# Antibody variants against a Paenibacillus Cro/C1-type HTH protein

The target was a Cro/C1-type HTH DNA-binding domain-containing protein from Paenibacillus.

Target sequence: MLKIKIKLKEAMKSRGITQMQLKEMSGVRQAAISELCRNDRVEVNLHMLEKISDALNISDISELLQFEEDKKDSL

Starting antibody Fv, numbered sequentially along each chain: VH: EVQLVQSGAEVKKPGESLKISCKGSGYSFDNNYVGWVRQMPGKGLEWMGMIAPNTGFTRYSPSFQGQVTISADKSITTAYLQWSSLKASDTAMYYCARVIRYKESWTLDPWGQGTLVTVSS VL: DIVMTQTPLSSPVTLGQPASISCRSSQSLRGSEDNNKLSWLQQRPGQPPRLLIYKGSNRFSGVPDRFSGSGAGTDFTLKISRVEAEDVGVYYCMQTLRFPYTFGGGTKVEIK

In silico complex, binder last:
């Protein structure tokens, strides 16, 4: 079964951006950034994703939201 | 003082390779990109692409993808623009610029002084 | 790609008189926090470009207040209230809303 995964941790790592730096650059609270990096949310605020995308210089939403196969289901 | 200092002018023949440099000083490479801009003689500015020098993360404008290589060596705070086989149409001024997030906007400051590349037989 | 169109191509101006340069984008440049991702650059003869205006209307550090930016969305204007000899050069608008970044074709300001 495919799940929607938030790829924020990966996008930050490729750019060399820490959670604190992203908080400063985006204005999004660090707690929210941490939760998104862990994929701890089932709901996401579109405005929050827009702020993060702008701060990370992202214009293709697929860098942040992707379908991935659940590891349990894939085996 | 934040500065970008580019390598000197180059005179080349078609088919030769070339690698030009952009050395940064007075700032951390973290959280920044180095962008490359072409200006053909008597023409305007064209965005080529950029690199996050601390990780090597690179993005190219579509018209330059596969035409040049953008790279960096963070140990010496230097970004590079490279051709494997120059063409006469590569004759231009090449600028590097620091791409930085400034007050919620991406901006280009400072710019390097430019590197003139002349390719002629 | 976002197309940036500048007018006029050339703006000959009497010293001390105002100049006005227009930039139009093919898409709205309004981004996060409702600010416009539009910069104005100045390139003096024989020099690299330099940043004048960011976010459509904000002067960058060290830029004289005779330079002002206005507009929103798709239509932007750079004004020089009183052109000085040092203002001769080519002015570019640039968008940084989405990659690839794109420039206008440039407007040459010259003293007549």
């Amino acid at each position: 079964m495919l799940k929607i995964k938030i790829k924020l941790k990966e996008a930050m790592k490729s750019r060399g951006i820490t959670q604190m730096q992203l908080k400063e650059m985006s204005g999004v609270r660090q707690a929210a950034i941490s939760e998104l990096c862990r994929n701890d949310r089932v709901e996401v605020n579109l405005h929050m994703l827009e702020k993060i995308s702008d701060a990370l210089n992202i214009s293709d939403i697929s860098e942040l939201l992707q379908f991935e196969e659940d590891k349990k289901d894939s085996l | 003082e934040v500065q970008l200092v580019q390598s000197g002018a180059e005179v080349k023949k078609p088919g030769e390779s070339l690698k030009i440099s952009c050395k940064g000083s007075g700032y951390s490479f973290d959280n920044n990109y180095v962008g490359w801009v072409r200006q053909m003689p008597g023409k305007g500015l064209e965005w080529m692409g950029m690199i996050a020098p601390n990780t090597g993360f690179t993005r190219y404008s579509p018209s330059f993808q596969g035409q040049v290589t953008i790279s960096a060596d963070k140990s010496i705070t230097t970004a590079y623009l490279q051709w494997s086989s120059l063409k006469a149409s590569d004759t231009a001024m090449y600028y590097c610029a620091r791409v930085i997030r400034y007050k919620e906007s991406w901006t280009l400051d400072p710019w390097g002084q430019g590197t003139l590349v002349t390719v002629s037989s | 790609d976002i197309v940036m169109t500048q007018t006029p191509l050339s703006s000959p101006v009497t010293l001390g008189q105002p100049a006005s340069i227009s930039c139009r984008s093919s898409q709205s440049l309004r981004g996060s926090e409702d600010n416009n991702k539009l910069s104005w650059l100045q390139q003096r003869p024989g020099q690299p470009p330099r940043l004048l205006i960011y976010k459509g209307s904000n002067r960058f550090s060290g830029v004289p207040d005779r330079f002002s930016g206005s507009g929103a969305g798709t239509d932007f204007t750079l004004k020089i209230s009183r052109v000085e000899a040092e203002d001769v050069g080519v002015y570019y608008c640039m968008q940084t809303l989405r990659f690839p970044y794109t420039f206008g074709g440039g407007t040459k300001v010259e003293i007549k």

All structures and binding outcomes here were computed, and none came from an assay.

## The heavy-chain loops and light CDR3

The first step changed heavy Arg59 to Gln in CDR-H2. The arginine hydrogen-bonded to the backbone of target Asn57 but lay near another positive residue, target Arg15. The mutation seemed to leave predicted affinity intact, so the starting design remained the baseline. Glutamine only grazed those residues, while light Phe99 came to rest against target Asn57. Relief from repulsion may have offset the lost bond.

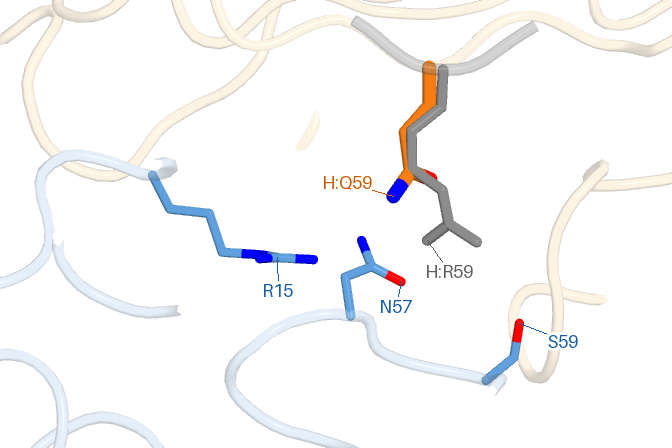
Heavy Arg59 to Gln, with the old side chain in gray, the new one in orange, and target Arg15, Asn57 and Ser59 in blue. In every panel, a dashed line is a polar contact in that particular model; only those that persist from model to model count as bonds in the text.

Next came heavy Arg101 to Tyr in CDR-H3. The arginine lay against target Met25, Asp54 and Ala55, hydrogen-bonded to the backbones of Met25 and Asp54, and formed a salt bridge with Asp54. The mutation boosted predicted affinity and entered the baseline. Tyrosine kept the packing without those polar links, which suggested that this patch suited a broad ring better than a flexible, charged chain.

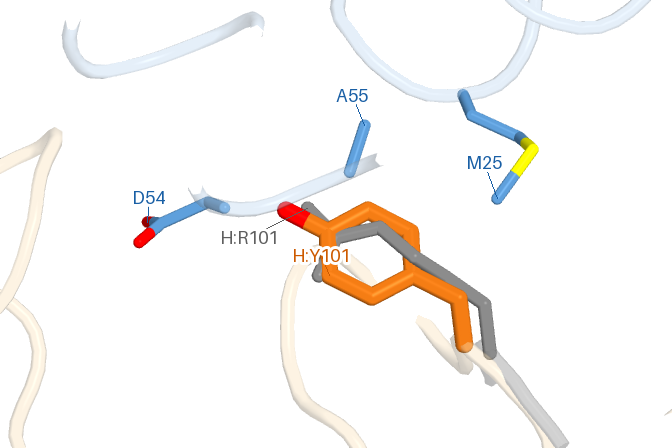
Heavy Arg101 to Tyr beside target Met25, Asp54 and Ala55.

The third step took heavy Ala52, a CDR-H2 residue that scarcely reached target Arg15, to Ile. The outcome was a gain in modelled binding, and the mutation was kept. Isoleucine packed against target Arg15, as did heavy Thr55, and the backbone of light Phe99 gained a hydrogen bond to target Ser59. The larger hydrophobic side chain probably filled space beside the arginine.

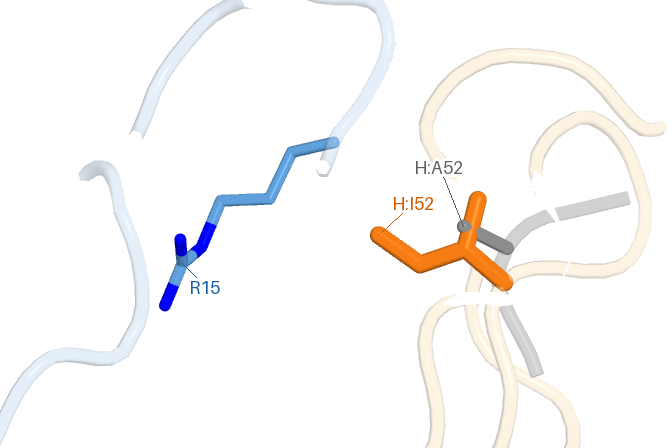
Heavy Ala52 to Ile beside target Arg15.

Light Phe99 to Thr then altered the CDR-L3 residue whose backbone bonded to target Ser59. This appeared to enhance predicted affinity and was carried forward. In this model threonine merely brushed target Asn57, although the Ser59 bond reappeared in a later baseline. The contacts did not explain the gain.

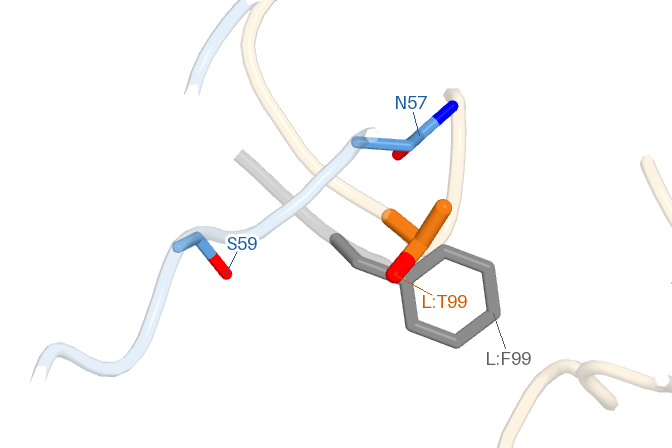
Light Phe99 to Thr near target Asn57 and Ser59.

## Around target Asp54, Arg15 and Asn57

The fifth step combined heavy Tyr101 to Arg with light Lys37 to Asn. The tyrosine covered target Met25, Asp54 and Ala55, and the CDR-L1 lysine formed a salt bridge with Asp54. The pair compromised computed affinity and was dropped. Arginine bonded to the target backbone at Met25 and Asp54 but packed only against Ala55, while asparagine made no lasting contact. Lost packing and lost charge pairing could both have contributed, and this step could not separate them.

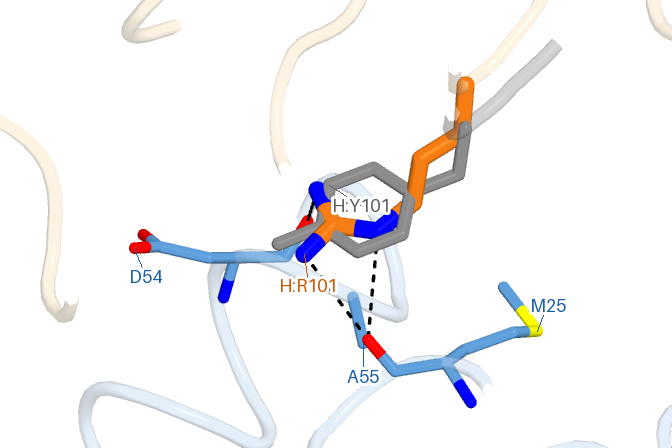
Heavy Tyr101 to Arg with target Met25, Asp54 and Ala55.

Heavy Phe57 to Ala removed a CDR-H2 ring that rested on target Ser14 and Arg15. The result was a large loss of predicted binding, and the baseline stood. The variant could not be placed reliably on the target, so its contacts were unknown. A methyl group presumably offered too little surface to replace the ring at this helix end.

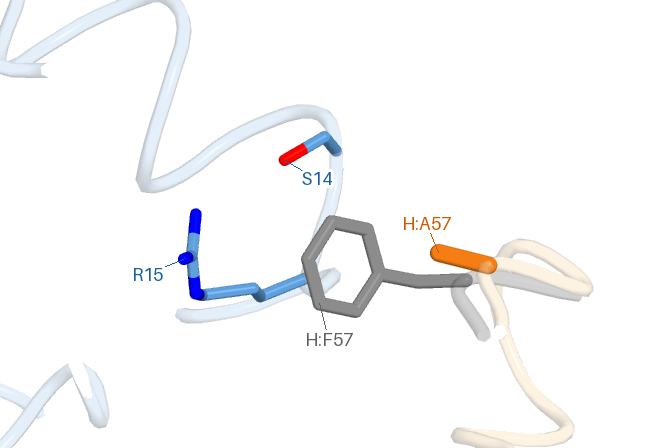
Heavy Phe57 to Ala, overlaid on the baseline pose, with target Ser14 and Arg15.

Light Tyr101 to Leu replaced a CDR-L3 residue that hydrogen-bonded to target Asn57. It seemed to diminish predicted affinity sharply and was not kept. Again, no trustworthy bound arrangement emerged. Leucine has neither a hydroxyl nor an aromatic ring, so the missing bond, the altered shape or both may have been responsible.

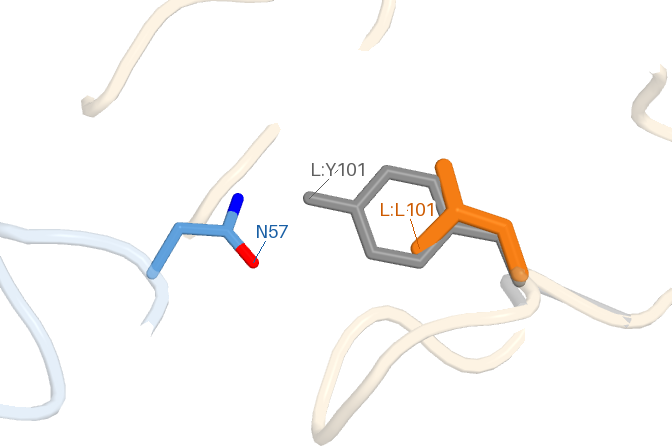
Light Tyr101 to Leu, overlaid on the baseline pose, with target Asn57.

The eighth step changed heavy Phe57, the ring against target Ser14 and Arg15, to Gln. The mutation compromised modelled affinity and was set aside. Glutamine hydrogen-bonded to target Ser14, while heavy Arg59 gained contacts with target Asn57 and lost a salt bridge it had by then formed with target Glu63. Together with the alanine result, this suggested that the site needed packing that a hydrogen bond could not replace.

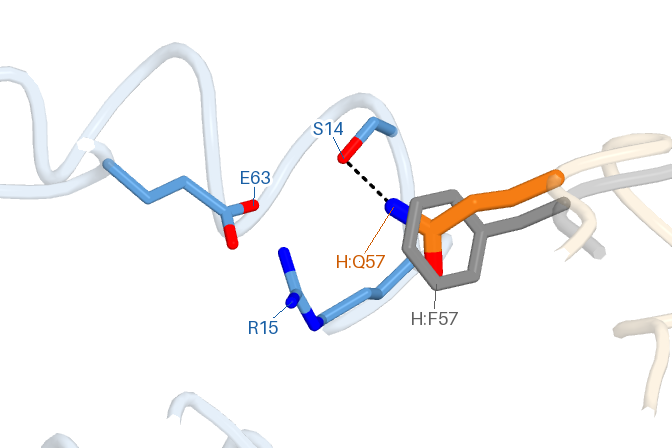
Heavy Phe57 to Gln with target Ser14, Arg15 and Glu63.

Heavy Tyr33 to Arg changed a CDR-H1 residue in only glancing contact with target Arg15, Leu56 and Asn57. The outcome was a large loss of computed binding, so tyrosine stayed. The new arginine put positive charge close to target Arg15, making repulsion a likely cause. Nearby contacts shifted too: among other changes, heavy Arg59 lost its bond to the target Asn57 backbone, and heavy Tyr101 stopped packing against target Asp54.

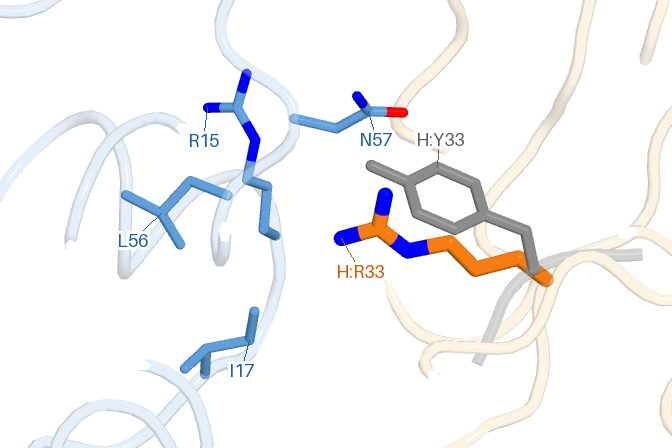
Heavy Tyr33 to Arg among target Arg15, Ile17, Leu56 and Asn57.

## Along the helix carrying target Asp54

The tenth step paired light Gly31 to Phe with light Glu33 to Tyr in CDR-L1. The glycine had no consistent contact, and the glutamate just reached target Lys51. Together the mutations appeared to enhance predicted affinity, and both joined the baseline. Phenylalanine lay against target Glu50 and Asp54, tyrosine found no stable partner, and light Ser32 lost its packing against target Glu50. The new ring contact was a plausible cause, but neither mutation was tested alone.

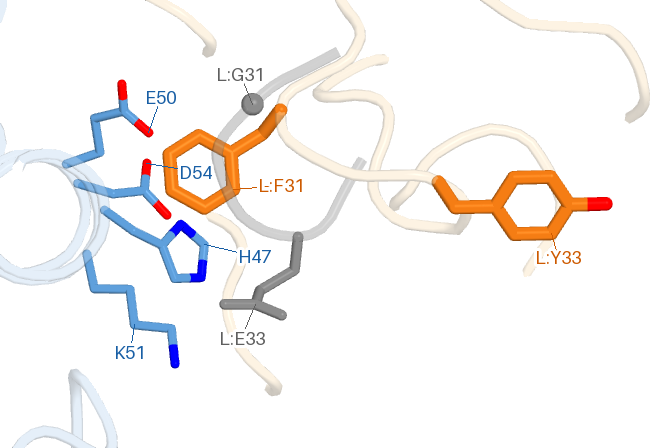
Light Gly31 to Phe and light Glu33 to Tyr with target His47, Glu50, Lys51 and Asp54.

Heavy Tyr101 to Phe removed the hydroxyl from a residue that covered target Met25, Asp54 and Ala55 and now also hydrogen-bonded to Asp54. The mutation spared predicted affinity, and the baseline kept tyrosine. Phenylalanine preserved the packing without the bond, which pointed to the ring as the useful part.

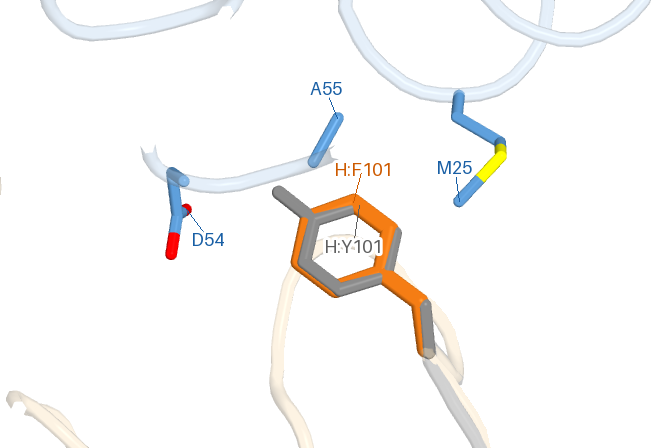
Heavy Tyr101 to Phe against target Met25, Asp54 and Ala55.

Heavy Trp106 to Arg followed in CDR-H3. The tryptophan hydrogen-bonded to the backbone of target Asp54 and leaned on target Asn57. Modelled binding fell steeply, and the mutation was rejected. Arginine made the same kinds of contact, though the backbone bond from light Thr99 to target Ser59 disappeared. The local contacts did not explain so large a loss, but the rigid indole may have helped shape the interface.

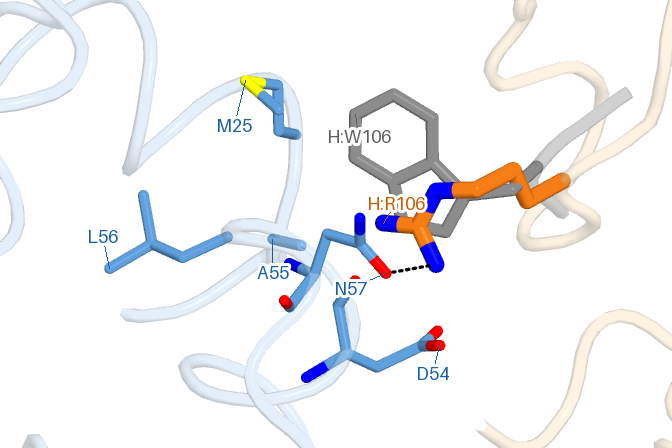
Heavy Trp106 to Arg with target Met25, Asp54, Ala55, Leu56 and Asn57.

The thirteenth step changed light Lys37, the salt-bridge partner of target Asp54, to Leu. This seemed to diminish predicted affinity greatly, so lysine stayed. Leucine hardly reached the aspartate, and light Thr99 again lost its bond to target Ser59. An aspartate surrounded by aromatic rings probably benefited from a countercharge, which neither leucine nor the earlier asparagine could supply.

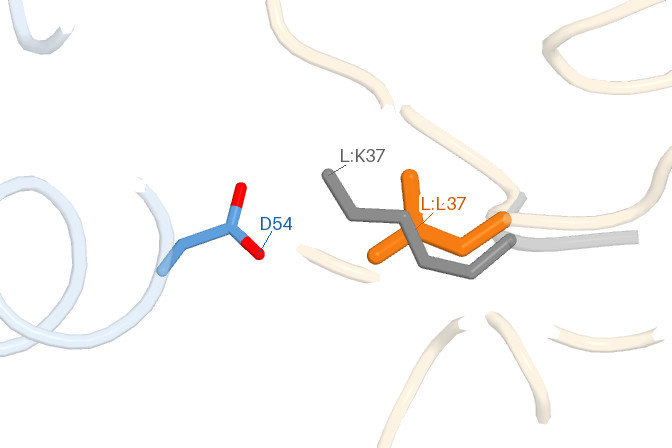
Light Lys37 to Leu beside target Asp54.

Heavy Trp106 to Thr and light Tyr101 to His were then made together. Both original residues contacted target Asn57, and the tryptophan also bonded to the target Asp54 backbone. The mutations severely compromised computed affinity and were discarded. No dependable pose was found. Smaller side chains may have left target Asn57 poorly enclosed, though the loss could not be assigned to either mutation.

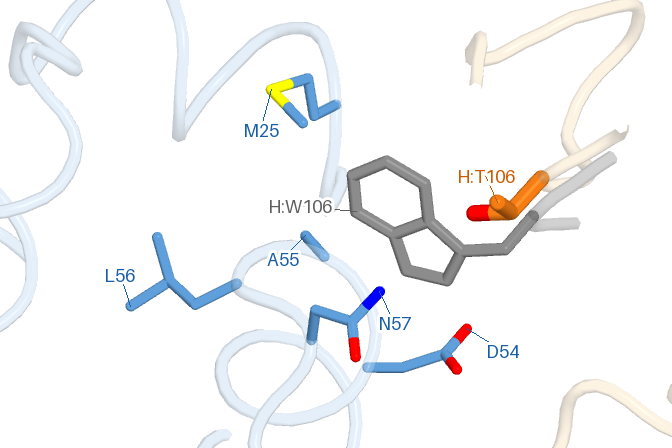
Heavy Trp106 to Thr, overlaid on the baseline pose, with target Met25, Asp54, Ala55, Leu56 and Asn57.

The fifteenth step made heavy Tyr101 to Arg alone, replacing the ring over target Met25, Asp54 and Ala55 and its bond to Asp54. The outcome was a loss of predicted binding, and tyrosine remained. Arginine packed against the same residues, bonded to the target backbone and formed a salt bridge with Asp54, while heavy Trp106 gained contact with target Met25. Those interactions perhaps failed to repay the cost of immobilizing arginine and stripping away its water.

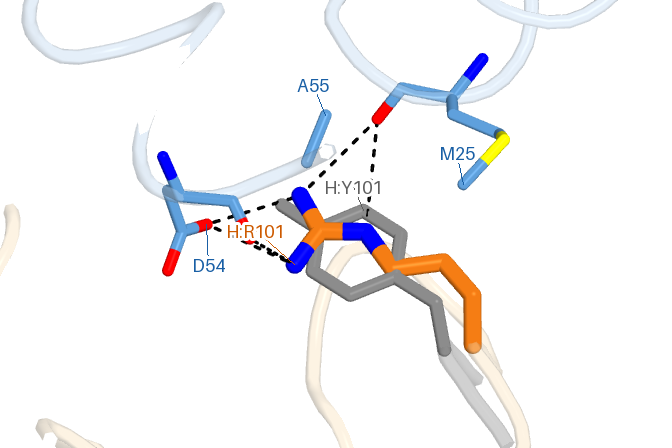
Heavy Tyr101 to Arg beside target Met25, Asp54 and Ala55.

## Heavy CDR3 and the light-chain loop near target Ser59

Heavy Glu104 to Gly removed a CDR-H3 side chain that only skimmed target Met25 and Asp54. It seemed to leave modelled affinity intact, and the baseline was unchanged. Glycine stayed in faint contact with target Asp54, and heavy Trp106 picked up packing against target Met25. The glutamate apparently contributed little on balance.

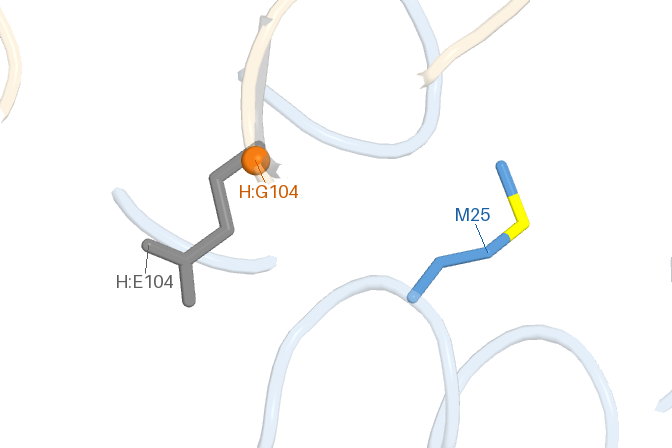
Heavy Glu104 to Gly near target Met25.

Light Thr99 to Ser trimmed a methyl group from the residue whose backbone bonded to target Ser59. The mutation spared predicted affinity, and threonine was retained. Serine made the same bond, as was reasonable for an interaction that used the main chain.

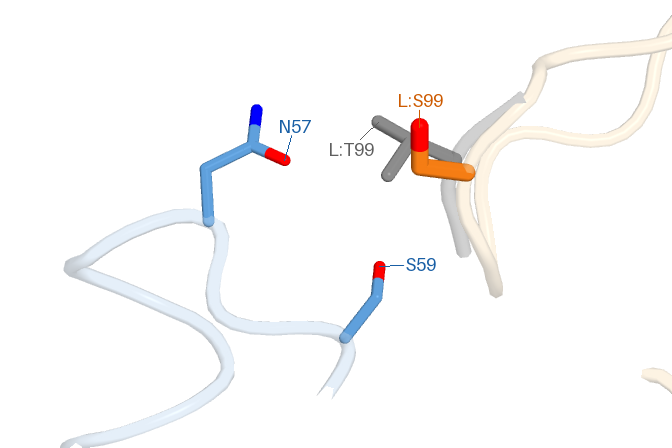
Light Thr99 to Ser with target Asn57 and Ser59.

Light Arg98 to Gln neutralized a CDR-L3 residue in marginal contact with target Ser59. The outcome was no real change in computed binding, so arginine stayed. Glutamine touched the serine just as lightly, suggesting that charge mattered little here.

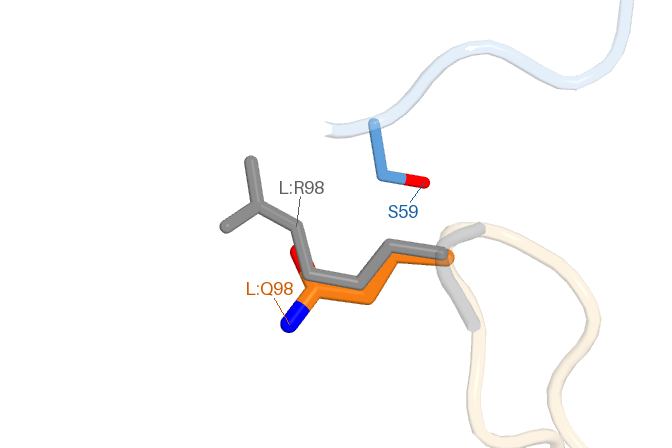
Light Arg98 to Gln near target Ser59.

## The whole interface

The best design was the baseline set at the tenth step, with far better predicted binding than the start and a confidently modelled interface. It carried heavy Ala52 to Ile and Arg101 to Tyr, plus light Gly31 to Phe, Glu33 to Tyr and Phe99 to Thr.

Its sequence: VH: EVQLVQSGAEVKKPGESLKISCKGSGYSFDNNYVGWVRQMPGKGLEWMGMIIPNTGFTRYSPSFQGQVTISADKSITTAYLQWSSLKASDTAMYYCARVIYYKESWTLDPWGQGTLVTVSS VL: DIVMTQTPLSSPVTLGQPASISCRSSQSLRFSYDNNKLSWLQQRPGQPPRLLIYKGSNRFSGVPDRFSGSGAGTDFTLKISRVEAEDVGVYYCMQTLRTPYTFGGGTKVEIK

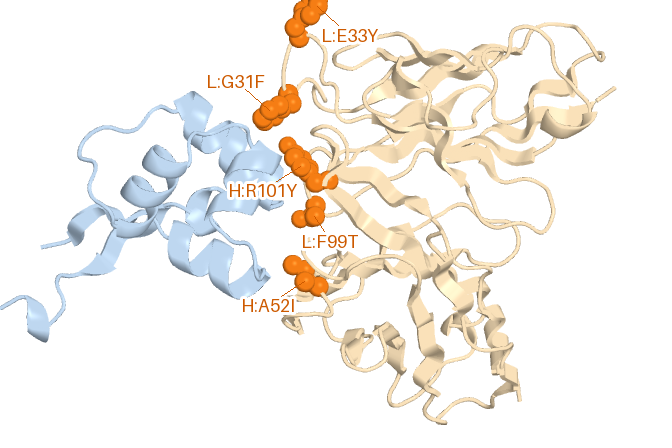
The final complex, with the target in pale blue, the antibody in pale orange, and side chains that differ from the start as orange spheres.

Around target Asp54, the predictions favored aromatic packing with a well-placed positive charge. That meant Tyr or Phe at heavy 101, covering target Met25, Asp54 and Ala55, with light Lys37 supplying the salt bridge. Light Phe31 extended the packing toward target Glu50, although its benefit was seen only together with light Tyr33.

At target Asn57, they favored keeping heavy Trp106 and light Tyr101, both aromatic hydrogen-bond donors. At target Ser14 and Arg15, they favored hydrophobic bulk from heavy Phe57 and Ile52. A small Thr or Ser suited light 99, while heavy 59, heavy 104 and light 98 each tolerated the substitution tried.

The changes to avoid, by these predictions, were arginine at heavy 33, 101 or 106, loss of the ring at heavy 57 or light 101, and loss of the charge at light 37. At heavy 57 and 101 in particular, the models preferred a well-packed ring to a side chain offering additional polar contacts.